The target is a bacterial cysteine methyltransferase.

Target sequence: MPVSEKQYQERVYEIVRKIPEGKVMTYGQIAEILGQGYTPRTVGYVMNASNTDDVPWQRVINAKGGCSTAKITMIVDLQQNLLEDEGIEFNESGYCDLDVYRWYPEGYEEEDDEQPTLFGS

Starting binder sequence: MSKAEKFIEKLEEKLKPFSLREQVEIYRKMMSEVFERNGDKVVKLIERDAREGIDDEDSLEYFLEEHSEVAEEVLDEILEKLKKEKKNR

Predicted starting complex, target first:
């Protein structure tokens, strides 16, 4: 595991780089795609550590459709502003409609019997 | 008040003089550096949480609870370096 710490992070980043402008994924969505060794919480650790311009960190949000993964107001404000600049609409409570904005990587269309309930509910 | 909450208050106070974009850039640089410096401990935290199936999204609180002292050191180093760069320019 120590040698593959960078590989652990990079697997998350490879998915995140593919999220198109104006679309989002949730932490749980990414964890489900990557499988063993990943959970929504551990994906969150990796997203909090991202520091490069080529990883669109703003496009990963919580399961409610909100930017409230950090208790730090400045991070939430910037993330929501960036997504609004990409064309995503947020309601007054700070949530976007995941039915409209959630992105599914190739081969991962929303299917009732194929996708985990985390994505559909 | 938890260690994470105390650190978040200090972070926001120390970053207040900066623009929002600068605040986020400093914060993310700090987090990345903590991840690199404490890589062995971060790996253990990741392995524990993954093994136990921890599925909440409260990553920041739990990360900072474990690493707030290193985070504070890294933050201070980043801010000191920025002061020197402004002085030299």
């Amino acid at each position: 595991m120590p040698v593959s710490e960078k590989q652990y992070q990079e697997r998350v980043y490879e998915i995140v780089r593919k999220i198109p402008e104006g679309k989002v994924m949730t932490y749980g969505q990414i964890a489900e795609i990557l499988g063993q060794g990943y959970t929504p919480r551990t994906v969150g650790y990796v997203m909090n550590a991202s520091n490069t311009d080529d990883v669109p960190w703003q496009r990963v949000i919580n399961a409610k459709g909100g930017c409230s993964t950090a208790k730090i107001t400045m991070i939430v404000d910037l993330q929501q502003n960036l997504l609004e600049d990409e064309g995503i609409e947020f309601n007054e409570s700070g949530y976007c409609d995941l039915d409209v904005y959630r992105w599914y990587p190739e081969g991962y269309e929303e299917e009732d019997d194929e996708q985990p309930t985390l994505f559909g509910s | 008040m938890s260690k994470a909450e105390k650190f978040i208050e200090k972070l926001e106070e120390k970053l207040k003089p900066f623009s929002l974009r600068e605040q986020v850039e400093i914060y993310r640089k700090m987090m990345s550096e903590v991840f690199e410096r404490n890589g062995d401990k971060v790996v253990k935290l990741i392995e524990r949480d993954a093994r136990e199936g921890i599925d909440d999204e409260d990553s920041l609180e739990y990360f900072l609870e474990e690493h707030s002292e290193v985070a504070e050191e890294v933050l201070d180093e980043i801010l000191e370096k920025l002061k020197k760069e402004k002085k030299n320019r």

All structures and binding outcomes here are computed predictions, not measurements.

The first trial is I54L. I54 sits in a binder loop, where it rests against target R41 and makes a backbone hydrogen bond to target T39. The substitution is expected to lower affinity for the target. Leucine keeps both interactions, so the contacts don't explain the drop, though isoleucine's branching near the backbone may suit the loop better. The starting design remains the running best.

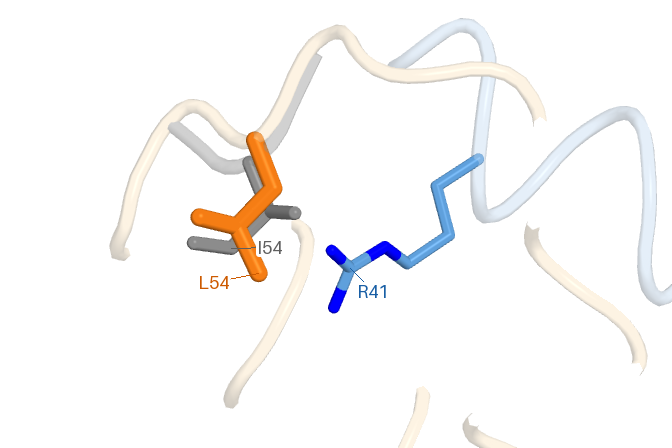
I54L beside target R41, with the old side chain in gray, the new one in orange and the target in blue. Throughout, dashed lines are the polar contacts of just the one model drawn; the text follows the consensus of the predictions, so the two can differ.

Next comes D49G+D56A. Both binder aspartates form salt bridges with target R41. D49, in helix 2, also hydrogen-bonds to target Y45, while D56, in the loop, pairs its backbone with that of R41. When you put these substitutions into the binder, predicted affinity falls sharply. Glycine and alanine only graze the target. Losing the negative charges around the arginine is a likely cause, and glycine may also loosen the helix.

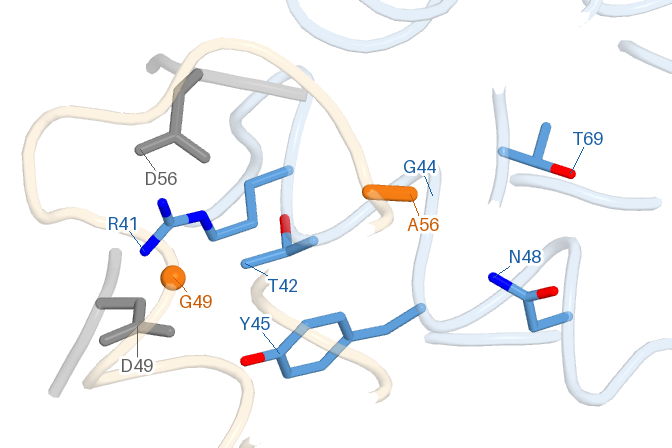
D49G+D56A with target R41, Y45 and nearby residues.

R28M replaces a helix 2 arginine that lies against target W57 and hydrogen-bonds to target S50 and the backbone of M47 and S50. In the model, this variant looks like neither a better nor a worse binder than the running best. Methionine keeps the tryptophan contact but loses the hydrogen bonds. New contacts elsewhere, including a hydrogen bond from binder Y27 to target N48, may compensate. Arginine stays.

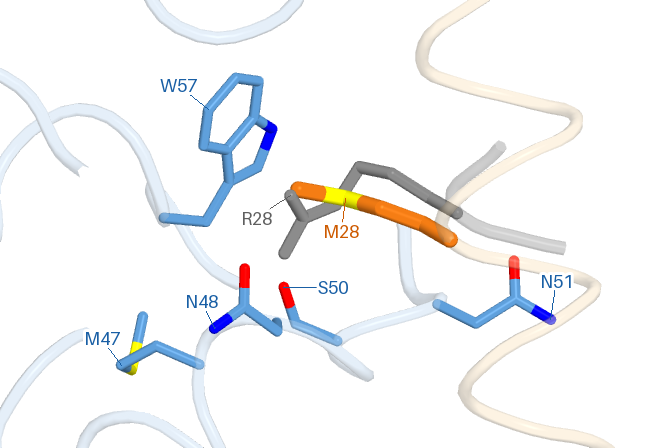
R28M with target M47, S50 and W57.

In E12F+I46M, the helix 1 glutamate only brushes target K71, I72 and T73, while the helix 2 isoleucine nestles against target Y8, T42 and Y45. When modeled, the pair appears to impair binding. Both new residues keep the same neighbors, although binder D49 loses its packing against target R41. Flexible methionine may fit less snugly than isoleucine, but either substitution could be responsible.

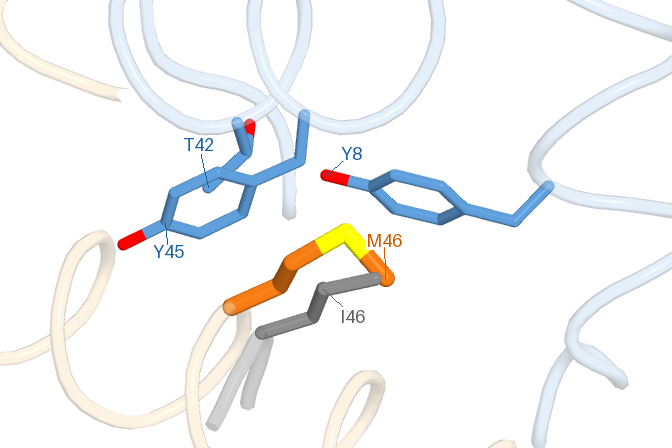
I46M with target Y8, T42 and Y45.

Now S32W is evaluated, at a helix 2 serine that touches target N51. The result is predicted to be a looser binder than the running best. Tryptophan reaches target S50 as well as N51, so more contact is no guarantee of improvement. Its large ring may be a poor match for this polar target loop.

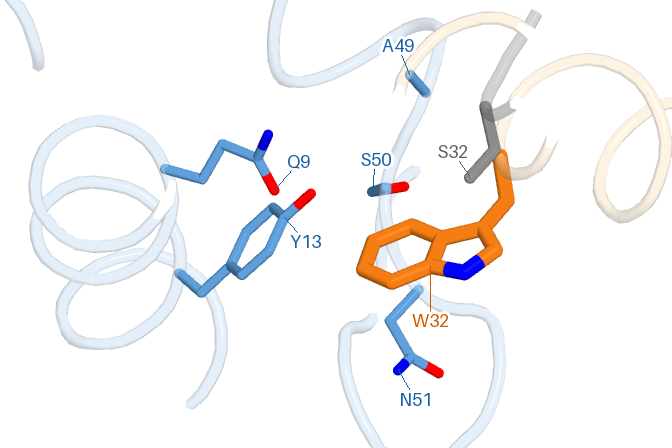
S32W with target A49, S50 and N51.

Y27Q+R28A changes neighbors in helix 2. Binder Y27 lies against target I72, M74 and I75, and binder R28 engages target M47, S50 and W57. Relative to the running best, the pair is predicted to strongly disfavor complex formation. The model cannot place this binder reliably, so there are no new contacts to read. Removing two large side chains plausibly strips away too much packing.

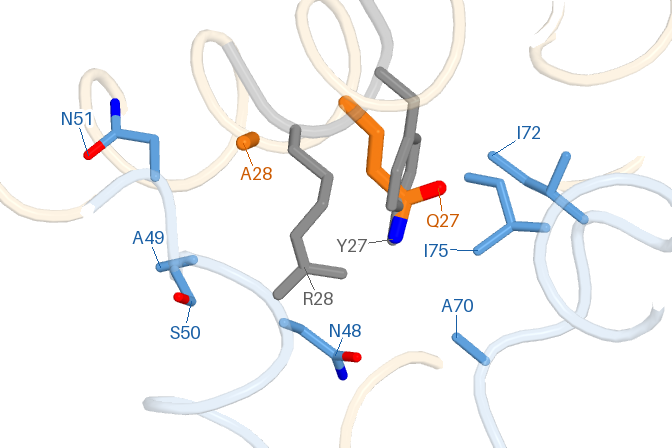
Y27Q+R28A with target N48, S50, I72 and I75.

L45F+I54K alters a helix 2 leucine that touches target Y45 and the loop isoleucine beside target T39 and R41. The combination is expected to lower affinity. Phenylalanine still meets the tyrosine, but binder I46 no longer does, and lysine gives up both of isoleucine's interactions. A positive charge may be unwelcome near target R41, though crowding by the new ring could matter too.

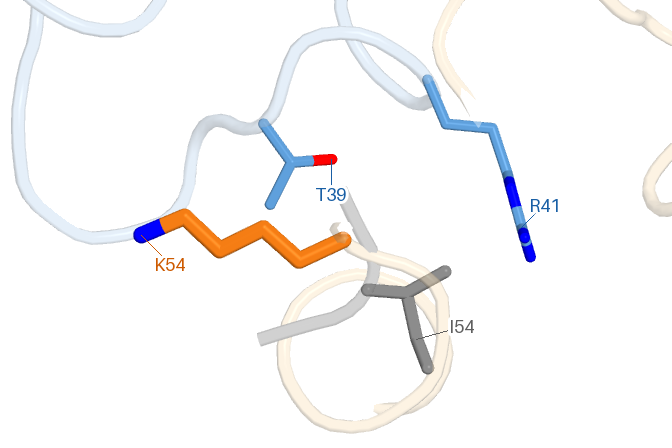
I54K with target T39 and R41.

D55I changes a loop aspartate that rests on target P40. When you put it into the binder, predicted affinity rises. Isoleucine touches the same proline, so the likely gain is in chemistry: a proline ring offers a nonpolar surface and no hydrogen bond donor for a carboxylate. D55I is carried forward into the running best.

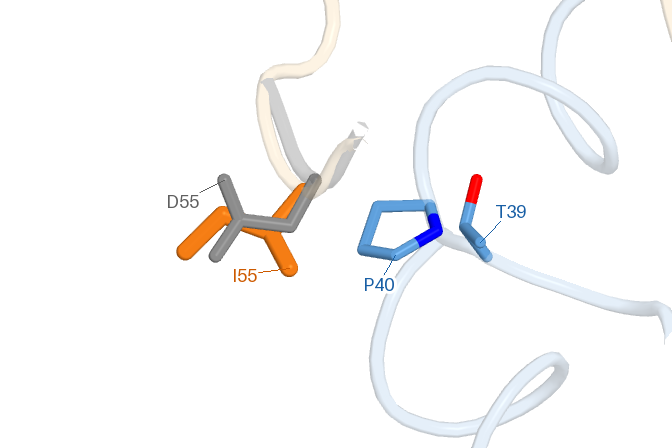
D55I with target T39 and P40.

In F35I+I54E, the helix 2 phenylalanine starts out against target Q9, Y45, V46 and A49, and the loop isoleucine against target T39 and R41. In the prediction, this variant looks like a much worse binder than the running best. Isoleucine hardly reaches the ring's former partners, glutamate finds no lasting contact, and binder D49 loses its hydrogen bond to target Y45. Lost packing at either site could account for the result.

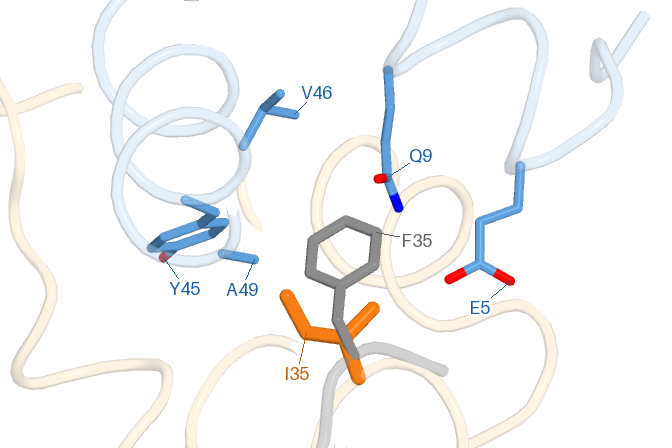
F35I with target Q9, Y45, V46 and A49.

L45M+E80K changes the leucine on target Y45 and a helix 3 glutamate with no consistent target contact. As modeled, the pair appears to enhance binding. Methionine still touches the tyrosine, and lysine stays clear of the interface. The flexible sulfur-bearing chain may settle better on the ring, but an indirect effect of the charge reversal is also possible. Both substitutions join the running best.

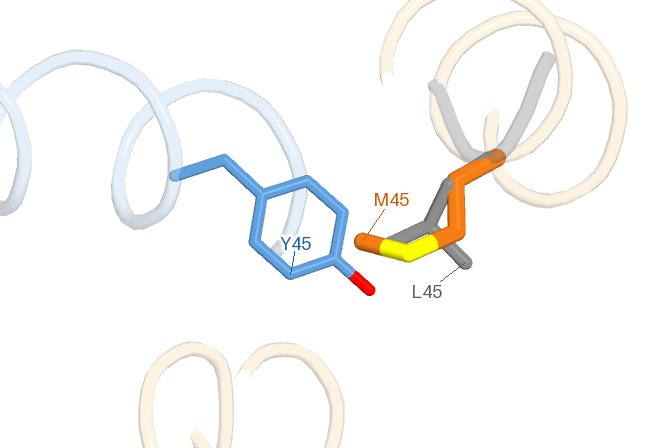
L45M with target Y45.

Under evaluation next is V24M+F35W, both in helix 2. The valine touches target I75 and L78, and the phenylalanine touches target E5, Q9, Y45 and A49. The result is computed to be a tighter binder than the running best. Methionine extends to target W57, while tryptophan adds contact with target V46 and a hydrogen bond to target E5. Either may help by filling its site more fully, and both are kept.

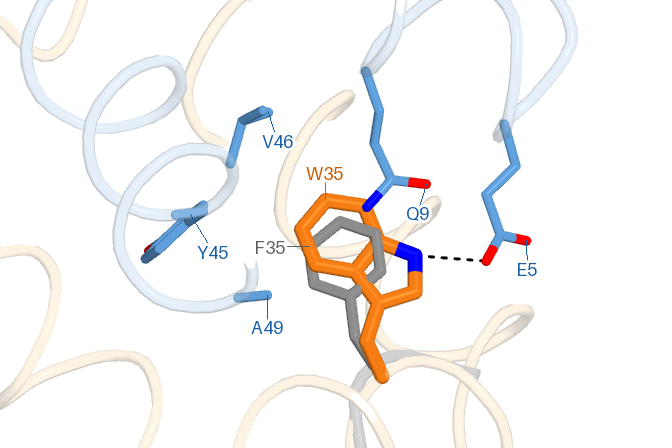
F35W with target E5, Q9, Y45, V46 and A49.

E12M+I46M follows. Binder E12 now touches target I72 and M74 and hydrogen-bonds to the backbone of target T73, while binder I46 still meets target Y8, T42 and Y45. Relative to the running best, the modeled pair seems to strongly disfavor complex formation. M12 retains only the I72 contact, M46 keeps its partners, and binder W35 loses its hydrogen bond to target E5. The missing hydrogen bonds may matter, though I46M also featured in an earlier unfavorable pair.

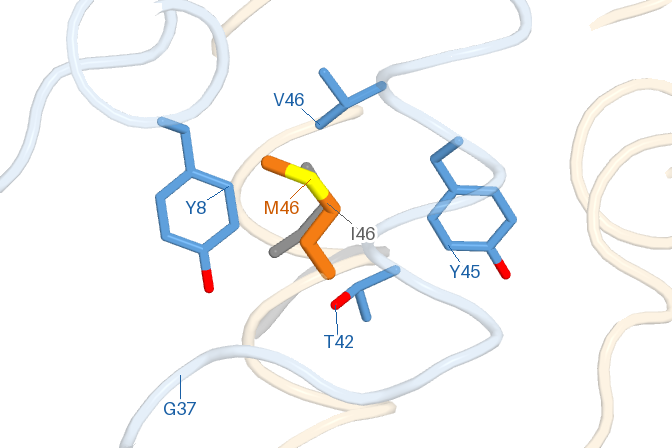
I46M with target Y8, G37, T42, Y45 and V46.

W35F+H67N reverts the tryptophan that bonds to target E5 and replaces a helix 3 histidine with no regular target partner. The pair is expected to leave affinity about intact. Phenylalanine loses that bond and the contact with target V46 but keeps the remaining packing, and asparagine stays off the target. This suggests that either aromatic ring can serve at position 35. The running best is unchanged.

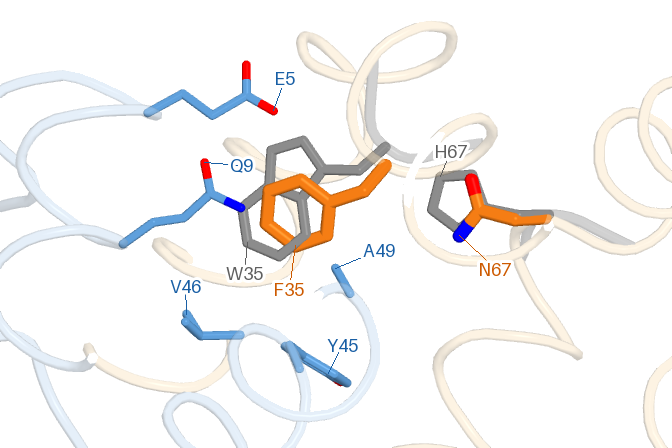
W35F+H67N with target E5, Q9, Y45 and A49.

I54L is tried again on the current running best, where isoleucine still contacts target T39 and R41. When you put leucine here, predicted affinity falls steeply. Its own contacts are preserved, but binder D56 loses its backbone hydrogen bond to target R41, and binder W35 its bond to target E5. Together with the first trial, this suggests that isoleucine's shape helps position the loop.

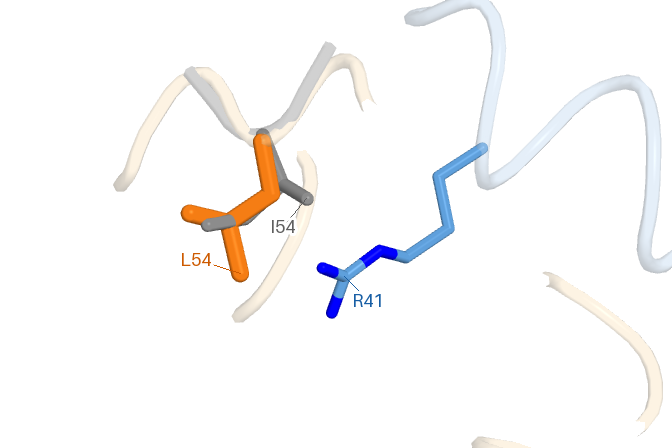
I54L with target R41.

D49F+L60A replaces the aspartate that links target R41 and Y45, along with a helix 3 leucine lying against target T69 and I72. The computed variant looks like a far worse binder than the running best. No trustworthy bound arrangement emerges. Phenylalanine cannot form the salt bridge and alanine offers much less packing surface, so both could contribute.

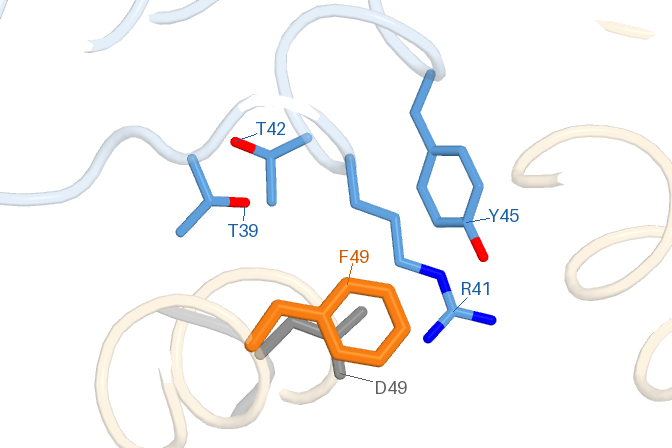
D49F with target T39, R41, T42 and Y45.

M24V reverts the methionine that touches target W57, I75 and L78. When modeled, it appears to leave binding essentially unaffected. This time valine reaches the same partners, so the longer chain seems unnecessary. That points toward F35W for the earlier gain, yet reverting it alongside H67N also made little difference, leaving the credit uncertain. Methionine stays.

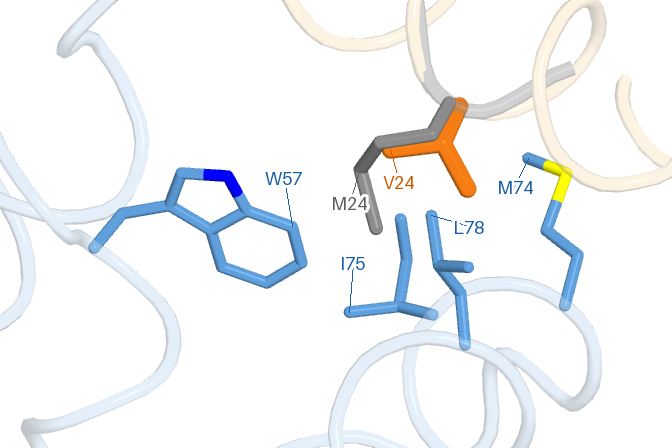
M24V with target W57, M74, I75 and L78.

M45W is evaluated at the binder methionine that rests on target Y45. The result is predicted to be a much looser binder than the running best. Tryptophan still touches the tyrosine, but target R41 loses its packing with binder D49 and its backbone hydrogen bond with binder S59, which bonds to target N48 instead. The bulky ring probably disturbs the arrangement around the arginine, and it is not kept.

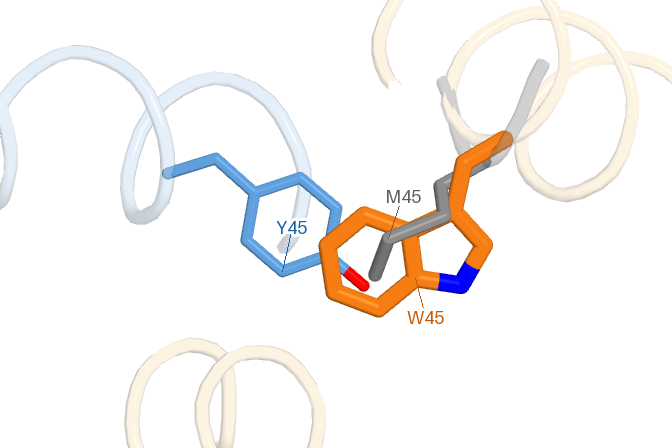
M45W with target Y45.

The best design overall is V24M+F35W+L45M+D55I+E80K. It is predicted to bind far better than the starting design, and its interface is modeled with confidence.

Final binder sequence: MSKAEKFIEKLEEKLKPFSLREQMEIYRKMMSEVWERNGDKVVKMIERDAREGIIDEDSLEYFLEEHSEVAEEVLDEILKKLKKEKKNR

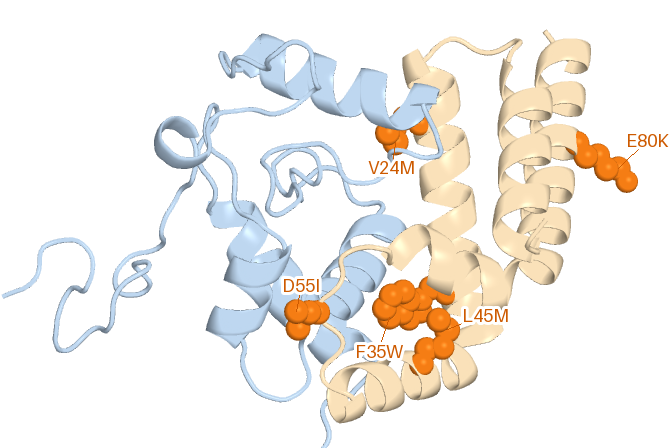
The final complex, with the target in pale blue, the binder in pale orange and the substituted side chains as orange spheres.

The predictions favor a binder that surrounds target R41, with aspartates at positions 49 and 56 supplying salt bridges and S59 bonding to its backbone. In the binder loop, they prefer isoleucine at both 54 and 55, the latter covering target P40. Around target Y45, they favor an aromatic ring at binder position 35, a nonaromatic hydrophobic chain such as methionine at 45 and isoleucine at 46, though much of that evidence comes from paired substitutions.

Along the target's hydrophobic stretch from I72 to L78, the favored design keeps binder Y27 and L60 for packing and E12 for a hydrogen bond to the target backbone. There is some latitude nearby, with valine or methionine at binder position 24 and arginine or methionine at 28. The predictions argue against tryptophan at 32 or 45, shrinking 27 and 28 together, removing the acidic pair at 49 and 56, and replacing I54, even with leucine.